Client: What is the target, and where does the binder sit?

Consultant: It is a MarR family transcriptional regulator from Dehalococcidia. The site is mostly helical, with a few strand and loop residues. All the structures and binding outcomes here are computed predictions, and none has been measured.

Client: The target sequence is: MEYSEAYKWDPNDAASLLLMRSRRAIYKELEKAYFKIGISPEQAGVFDQIATKGKATISDITHRLLREPHTILGLINRMEANGLIFKEKDPDNHSMITISLTEKGYDVYWQMLEIRNNMVKPTSVLADDEREQLEKLLQKILDASLDRLGKYIGNKDAQ

The starting minibinder, 83 residues long, is: NLRAIRVGFVLLAKYLKQVQEKYGVTAEEVAKGFREALPEVLRDVEEYLRKNGGELGISQFEAHLVDLQSRVAARMKAISEAR

Structure prediction before any mutation:
């Protein structure tokens, strides 16, 4: 029983299936909650990344969202067009662009946080030790998957 | 980041005004609720700093301000419902 899952990937393996379905279910909850302020869960991720240090690069956002570059660029362009973010070039490095929130962007971020504060946290059904163990297990899976992706795309020349 | 801090306080004032309007309470009632909620939020910030090496990032600062507004709103809701 256990050997087949460890030996080769089975997309019907219960842990993998539940992981993907749990992510999808949580995403739908966020999508519904953010609908009234007109942002997507992906846009919420951009806000979170920028708010971490007050600014973020495209690379920071890509790493956080794990989406294709064209998807990230499209998302950023729409947020800029809506007056939520602005771009700056580093005066010492012309190829580095950082992204920051406008005053309107901070207002939307405030509303986003208020919505999140009123939601039931997806992990609240877990005991503290279960939450800690889940974090460790998810980190292991993520690291292994990112390593495999790096072997395929880590030295890519694609633009 | 001083800009994020300044904008955060401006937004707090804006949203507390909206709380006042939503529940039909006086400015004095909002102020009293703020004075009562602030120590609670400051204790949460202090606990966060202890757990996180004495650092408070911009996102955590904003989250605590939102929490402060929410606590004031809960107090104003209780006043409004008691009438």
């Amino acid at each position: 029983m256990e050997y087949s899952e460890a030996y080769k990937w089975d997309p019907n393996d219960a842990a993998s299936l539940l992981l993907m379905r749990s992510r999808r279910a949580i995403y739908k909850e966020l999508e519904k909650a953010y609908f009234k302020i007109g942002i997507s869960p992906e846009q919420a991720g951009v806000f979170d990344q920028i708010a971490t240090k007050g600014k973020a690069t495209i690379s920071d956002i890509t790493h956080r969202l794990l989406r294709e570059p064209h998807t990230i660029l499209g998302l950023i362009n729409r947020m800029e067009a809506n007056g939520l973010i602005f771009k700056e070039k580093d005066p010492d490095n012309h190829s580095m662009i950082t992204i920051s929130l406008t005053e309107k962007g901070y207002d939307v971020y405030w509303q986003m946080l208020e919505i999140r504060n009123n939601m039931v946290k997806p992990t609240s059904v877990l005991a503290d030790d279960e939450r800690e163990q889940l974090e460790k297990l998810l980190q292991k899976i993520l690291d292994a998957s990112l390593d495999r992706l790096g072997k395929y795309i880590g030295n890519k020349d694609a633009q | 980041n001083l800009r994020a801090i300044r904008v955060g306080f401006v937004l707090l004032a804006k949203y507390l005004k909206q709380v006042q309007e939503k529940y039909g309470v006086t400015a004095e009632e909002v102020a009293k609720g703020f004075r009562e909620a602030l120590p609670e939020v400051l204790r949460d910030v202090e606990e966060y700093l202890r757990k996180n090496g004495g650092e408070l990032g911009i996102s955590q600062f904003e989250a605590h301000l939102v929490d402060l507004q929410s606590r004031v709103a809960a107090r104003m809701k209780a006043i409004s419902e008691a009438r």

Binder Gly57 sits in a loop with no lasting target contact. Is G57P beneficial, detrimental or neutral?

Consultant: Detrimental, by prediction. The variant has no reliable bound arrangement. Proline may restrict a loop that needs glycine's flexibility.

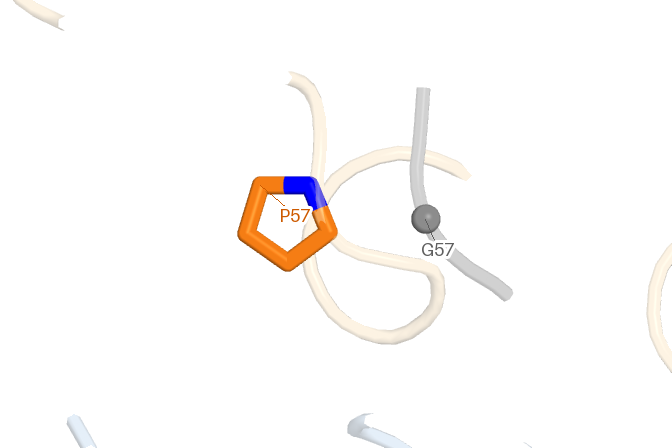
G57P has no target residue near enough to draw; close-ups show the old side chain in gray, the new in orange and target residues in blue. Each close-up shows one of several predicted models, with close polar atoms joined by dashes; the text goes by what most predictions agree on, which may be fewer bonds.

Client: Binder Tyr15, in helix 1, hydrogen-bonds to target Asp107 and rests against Trp110. Would Y15R hurt the grip?

Consultant: Yes, it is predicted to weaken binding. No dependable placement emerges, perhaps because arginine lacks the ring that lies against the tryptophan.

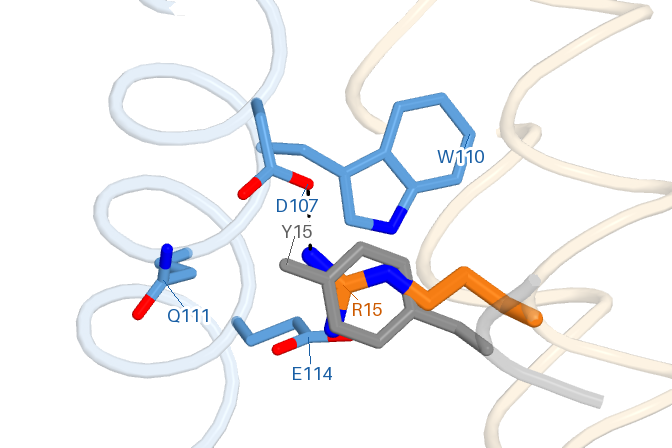
Y15R is shown with target Asp107, Trp110, Gln111 and Glu114.

Client: Binder Val7, in helix 1, touches target Tyr106. Does V7I leave affinity unchanged?

Consultant: No, predicted affinity rises greatly, and this becomes the best design so far. Ile7 meets target Glu103 as well as Tyr106, while binder Arg3 gains contact with target Phe86. The extra carbon probably fills space that valine leaves open.

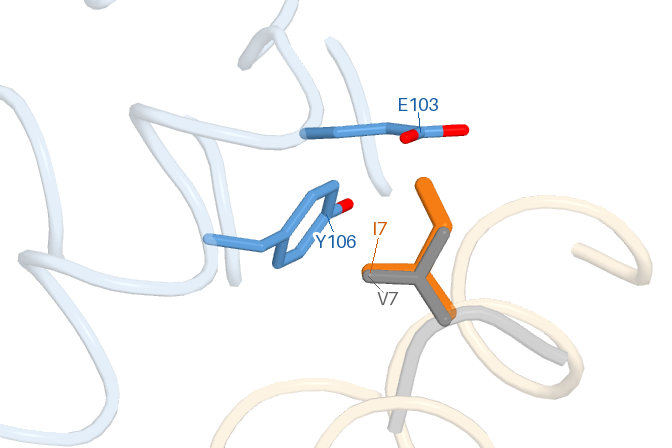
V7I is shown with target Glu103 and Tyr106.

Client: With Ile7 in place, does Y15K improve or worsen binding? It replaces the binder tyrosine lying against target Asp107 and Trp110.

Consultant: It greatly worsens predicted binding, and the variant cannot be placed reliably. Lysine could pair with the aspartate, but a flexible chain seems a poor substitute for a flat ring.

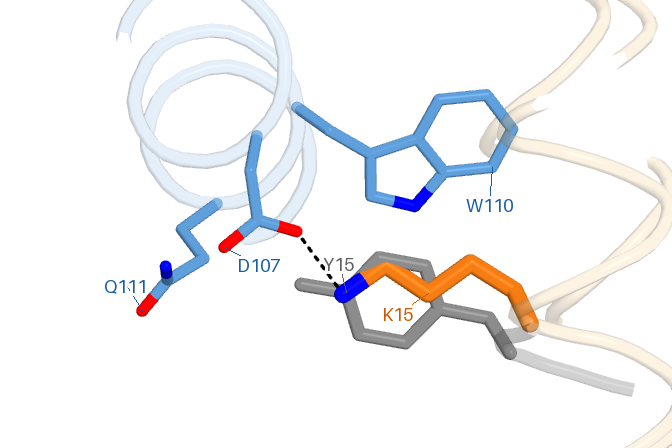
Y15K is shown with target Asp107, Trp110 and Gln111.

Client: Binder Leu11, in helix 1, nestles among target Tyr106, Asp107 and Trp110. Would L11V make a stronger or weaker binder?

Consultant: Much weaker, in the predictions, with no trustworthy bound structure. Valine is also hydrophobic, but probably too short to bridge the two aromatic rings.

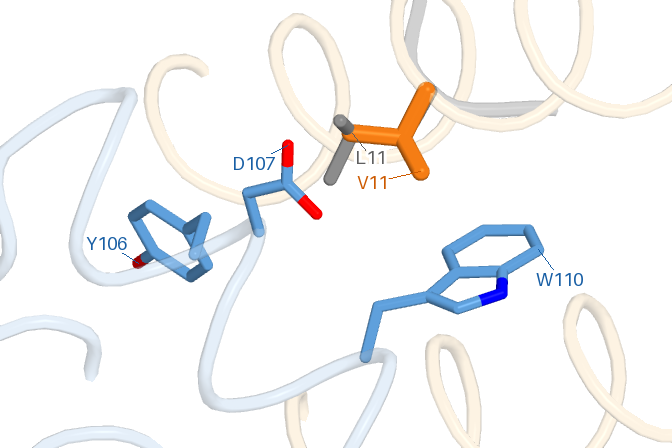
L11V is overlaid on the earlier design's pose, beside target Tyr106, Asp107 and Trp110.

Client: Binder Val10, in helix 1, has no consistent target contact. How would you label V10K?

Consultant: Beneficial for predicted binding, so it joins V7I in the best design so far. Lys10 forms a salt bridge with target Glu103. Its long, positive side chain apparently exploits a charge that valine cannot.

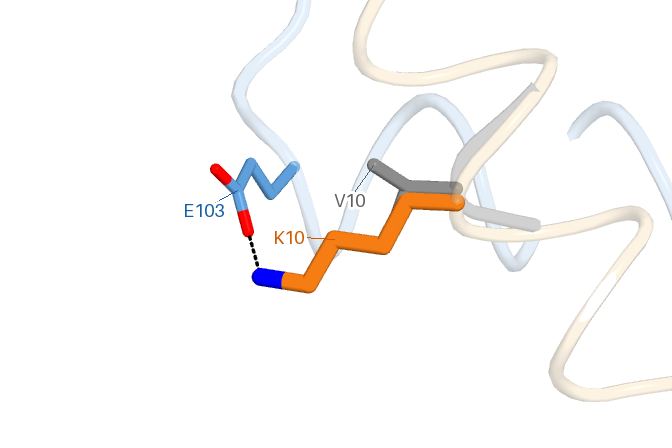
V10K is shown with target Glu103.

Client: Binder Arg3, in helix 1, touches target Phe86 and hydrogen-bonds to the backbone of Leu101. Would R3M hurt?

Consultant: Yes, modelled binding weakens sharply. Met3 finds no lasting partner, and binder Tyr15 loses its packing against target Asp107. Methionine's side chain cannot donate the hydrogen bond, which likely anchors this end of the helix.

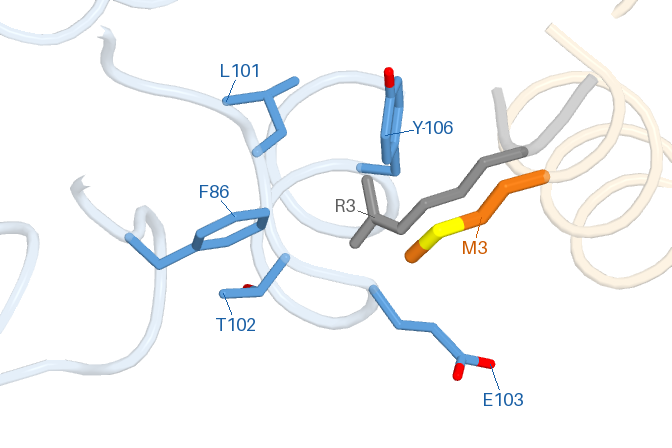
R3M is shown with target Phe86, Leu101, Thr102, Glu103 and Tyr106.

Client: Does Y15H leave affinity intact, given the binder tyrosine's contacts with target Asp107 and Trp110?

Consultant: No, predicted affinity drops. His15 keeps the hydrogen bond to Asp107 and the contact with Trp110, but no longer packs against Asp107. The smaller ring probably covers this surface less well.

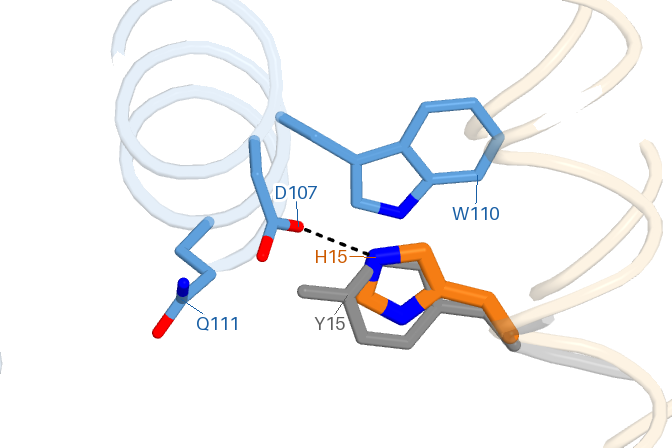
Y15H is shown with target Asp107, Trp110 and Gln111.

Client: Y15F removes just the hydroxyl from that tyrosine, which hydrogen-bonds to target Asp107. Does binding improve or worsen?

Consultant: It is predicted to worsen greatly, and no convincing complex emerges. That suggests the hydrogen bond matters and a ring alone is insufficient.

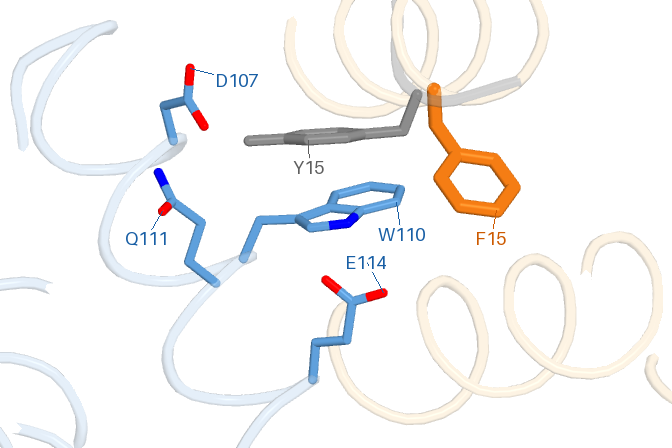
Y15F is overlaid on the earlier design's pose, beside target Asp107, Trp110, Gln111 and Glu114.

Client: Suppose Y15R replaces the tyrosine against target Asp107 and Trp110, now that the binder carries Ile7 and Lys10. Stronger or weaker?

Consultant: Much weaker, as computed. Yet Arg15 forms salt bridges with target Asp107 and Glu114, hydrogen-bonds to the Asp107 backbone and touches Trp110. Binder Glu62 and Gln69 also gain contacts, although binder Ala4 and Gln69 lose their packing against target Tyr106 and Trp110, respectively. These contacts do not readily explain so large a decline.

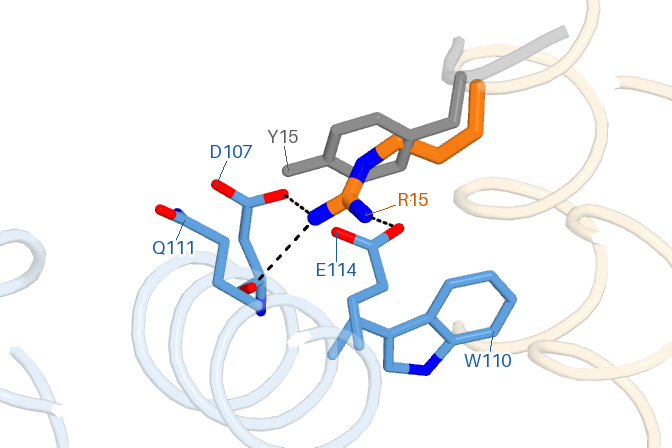
Y15R is shown with target Asp107, Trp110, Gln111 and Glu114.

Client: L11D replaces the binder leucine touching target Tyr106, Asp107 and Trp110. Beneficial, detrimental or neutral?

Consultant: Strongly detrimental in the predictions, with the binder's placement uncertain. Like valine, aspartate probably lacks the reach, and it also brings a negative charge near Asp107.

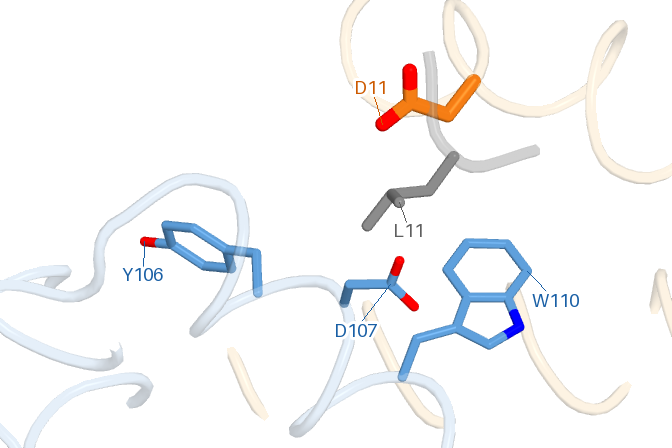
L11D is overlaid on the earlier design's pose, beside target Tyr106, Asp107 and Trp110.

Client: Binder Val66, in helix 3, lies against target Trp110, Leu113 and Glu114. Would V66T loosen the grip?

Consultant: Yes, binding is expected to weaken greatly, and no reliable arrangement appears. Threonine has nearly valine's shape, so the likely cost is burying a hydroxyl against the tryptophan and leucine.

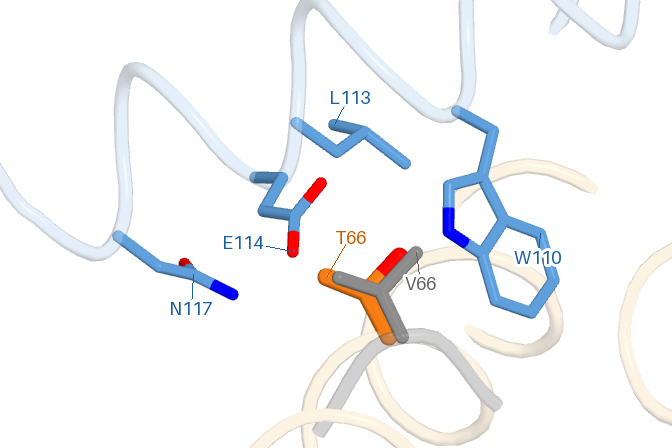
V66T is overlaid on the earlier design's pose, beside target Trp110, Leu113, Glu114 and Asn117.

Client: In the best design so far, binder Arg6 in helix 1 has a salt bridge to target Glu103. Does R6N leave affinity intact?

Consultant: Yes, predicted affinity is about the same, and Arg6 stays. Asn6 makes no persistent contact. The bridge may be dispensable because binder Lys10 also pairs with that glutamate.

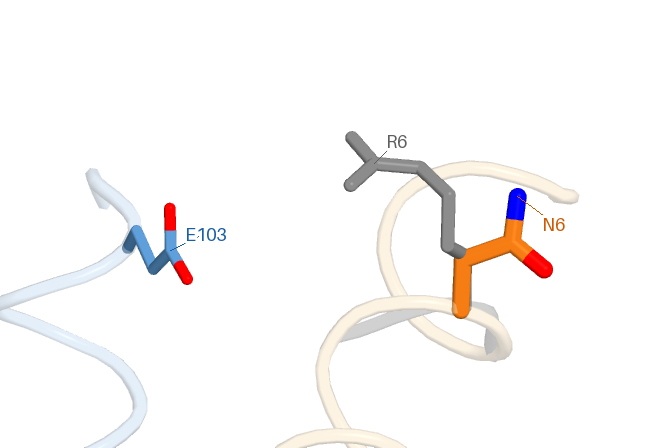
R6N is shown with target Glu103.

Client: Binder Glu62, in helix 3, rests on target Tyr109. Does E62D improve or worsen binding?

Consultant: It worsens modelled binding. Asp62 keeps Tyr109 and adds packing and a hydrogen bond with target Trp110, but binder Ala4, Tyr15 and Gln69 each lose some packing. Accommodating a shorter acid among these rings may disturb the fit elsewhere.

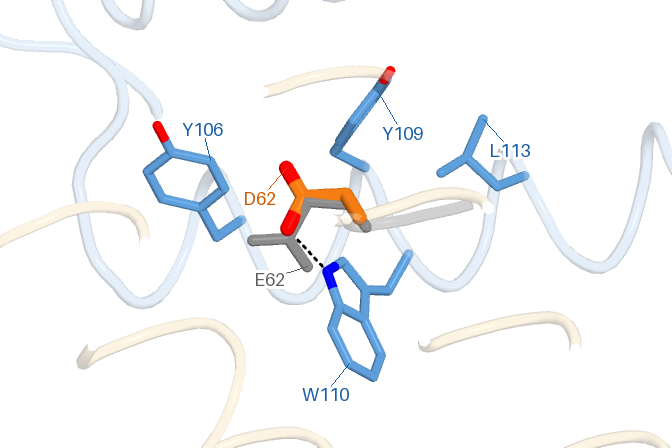
E62D is shown with target Tyr106, Tyr109, Trp110 and Leu113.

Client: Binder Ile58, in helix 3, touches target Lys53. Is the I58V variant stronger or weaker?

Consultant: Neither; predicted binding is comparable, so Ile58 stays. Val58 meets target Ala51 and Gly54 instead, and binder Glu62 gains contact with target Tyr106. This edge seems to accept either side chain.

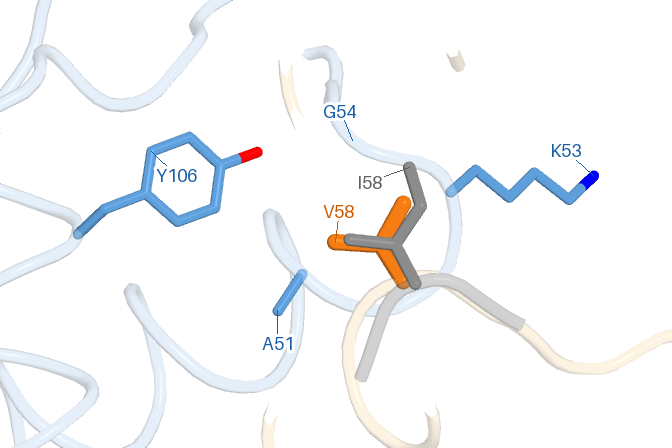
I58V is shown with target Ala51, Lys53, Gly54 and Tyr106.

Client: Binder Lys77, in helix 3, has no regular partner on the target. Which label fits K77R?

Consultant: Neutral, by prediction, and it is not carried forward. Arg77 has no partner either, so the swap presumably leaves the interface alone.

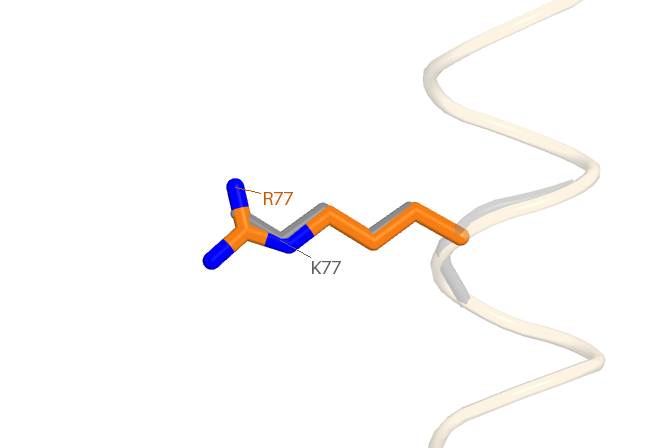
K77R is shown with no target residue near enough to draw.

Client: Binder Ser59, in helix 3, touches target Ala51, and their backbones share a hydrogen bond. Would S59P hurt?

Consultant: Yes, it is expected to weaken binding. Pro59 touches target Ala51 and Thr52, but the hydrogen bond disappears, as does binder Ile58's contact with target Lys53. Proline's lack of a backbone amide hydrogen is a plausible cause.

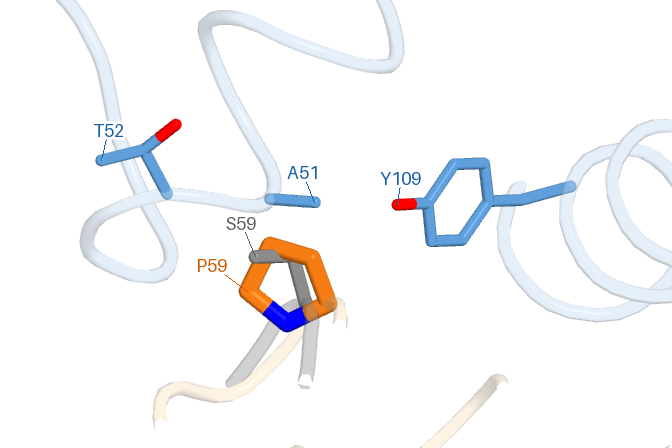
S59P is shown with target Ala51, Thr52 and Tyr109.

Client: E62L replaces the binder glutamate resting on target Tyr109. Is affinity unchanged?

Consultant: No, predicted affinity increases, and the substitution is kept. Leu62 contacts target Tyr106 and Tyr109. Binder Ser59 also reaches that Tyr109, and binder Gln69 gains hydrogen bonds to target Trp110 and Glu114. A nonpolar side chain probably suits this aromatic patch better than either acid.

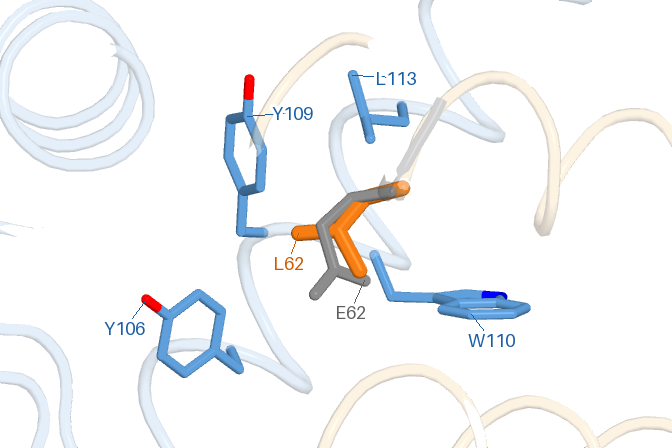
E62L is shown with target Tyr106, Tyr109, Trp110 and Leu113.

Client: Which design ranks best overall?

Consultant: The one carrying V7I, V10K and E62L. Its interface is confidently modelled, and it is predicted to bind far better than the start. Its sequence is: NLRAIRIGFKLLAKYLKQVQEKYGVTAEEVAKGFREALPEVLRDVEEYLRKNGGELGISQFLAHLVDLQSRVAARMKAISEAR

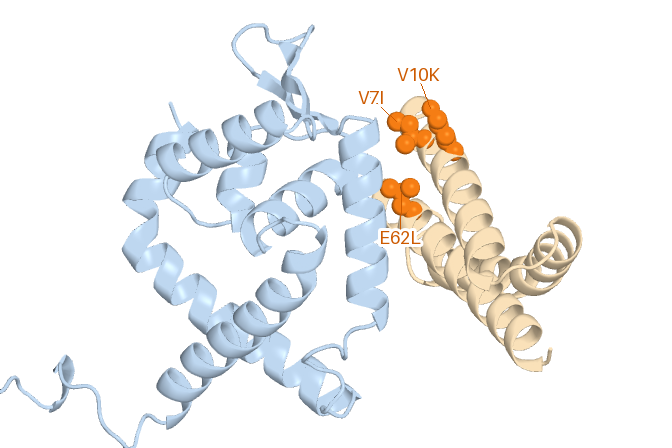
The final complex shows the target in pale blue and the binder in pale orange, with side chains that differ from the start as orange spheres.

Client: What does this target want from a binder?

Consultant: The predictions favor well-fitted nonpolar side chains over target Tyr106, Tyr109 and Trp110, supplied by binder Ile7, Leu11, Leu62 and Val66. At binder position 15 they favor tyrosine, which offers both a ring for target Trp110 and a hydrogen bond for Asp107.

Around that core, they favor binder Arg3 and Ser59 hydrogen-bonding to the target's backbone, and binder Lys10 pairing with target Glu103. Binder positions 6, 58 and 77 tolerate the substitutions tried.

They argue against shortening binder Leu11, replacing Tyr15, putting an acid at 11 or 62 or a hydroxyl at 66, and placing proline at 57 or 59. Extra polar contacts alone are a poor guide, since a variant can gain several and still be predicted to bind less well.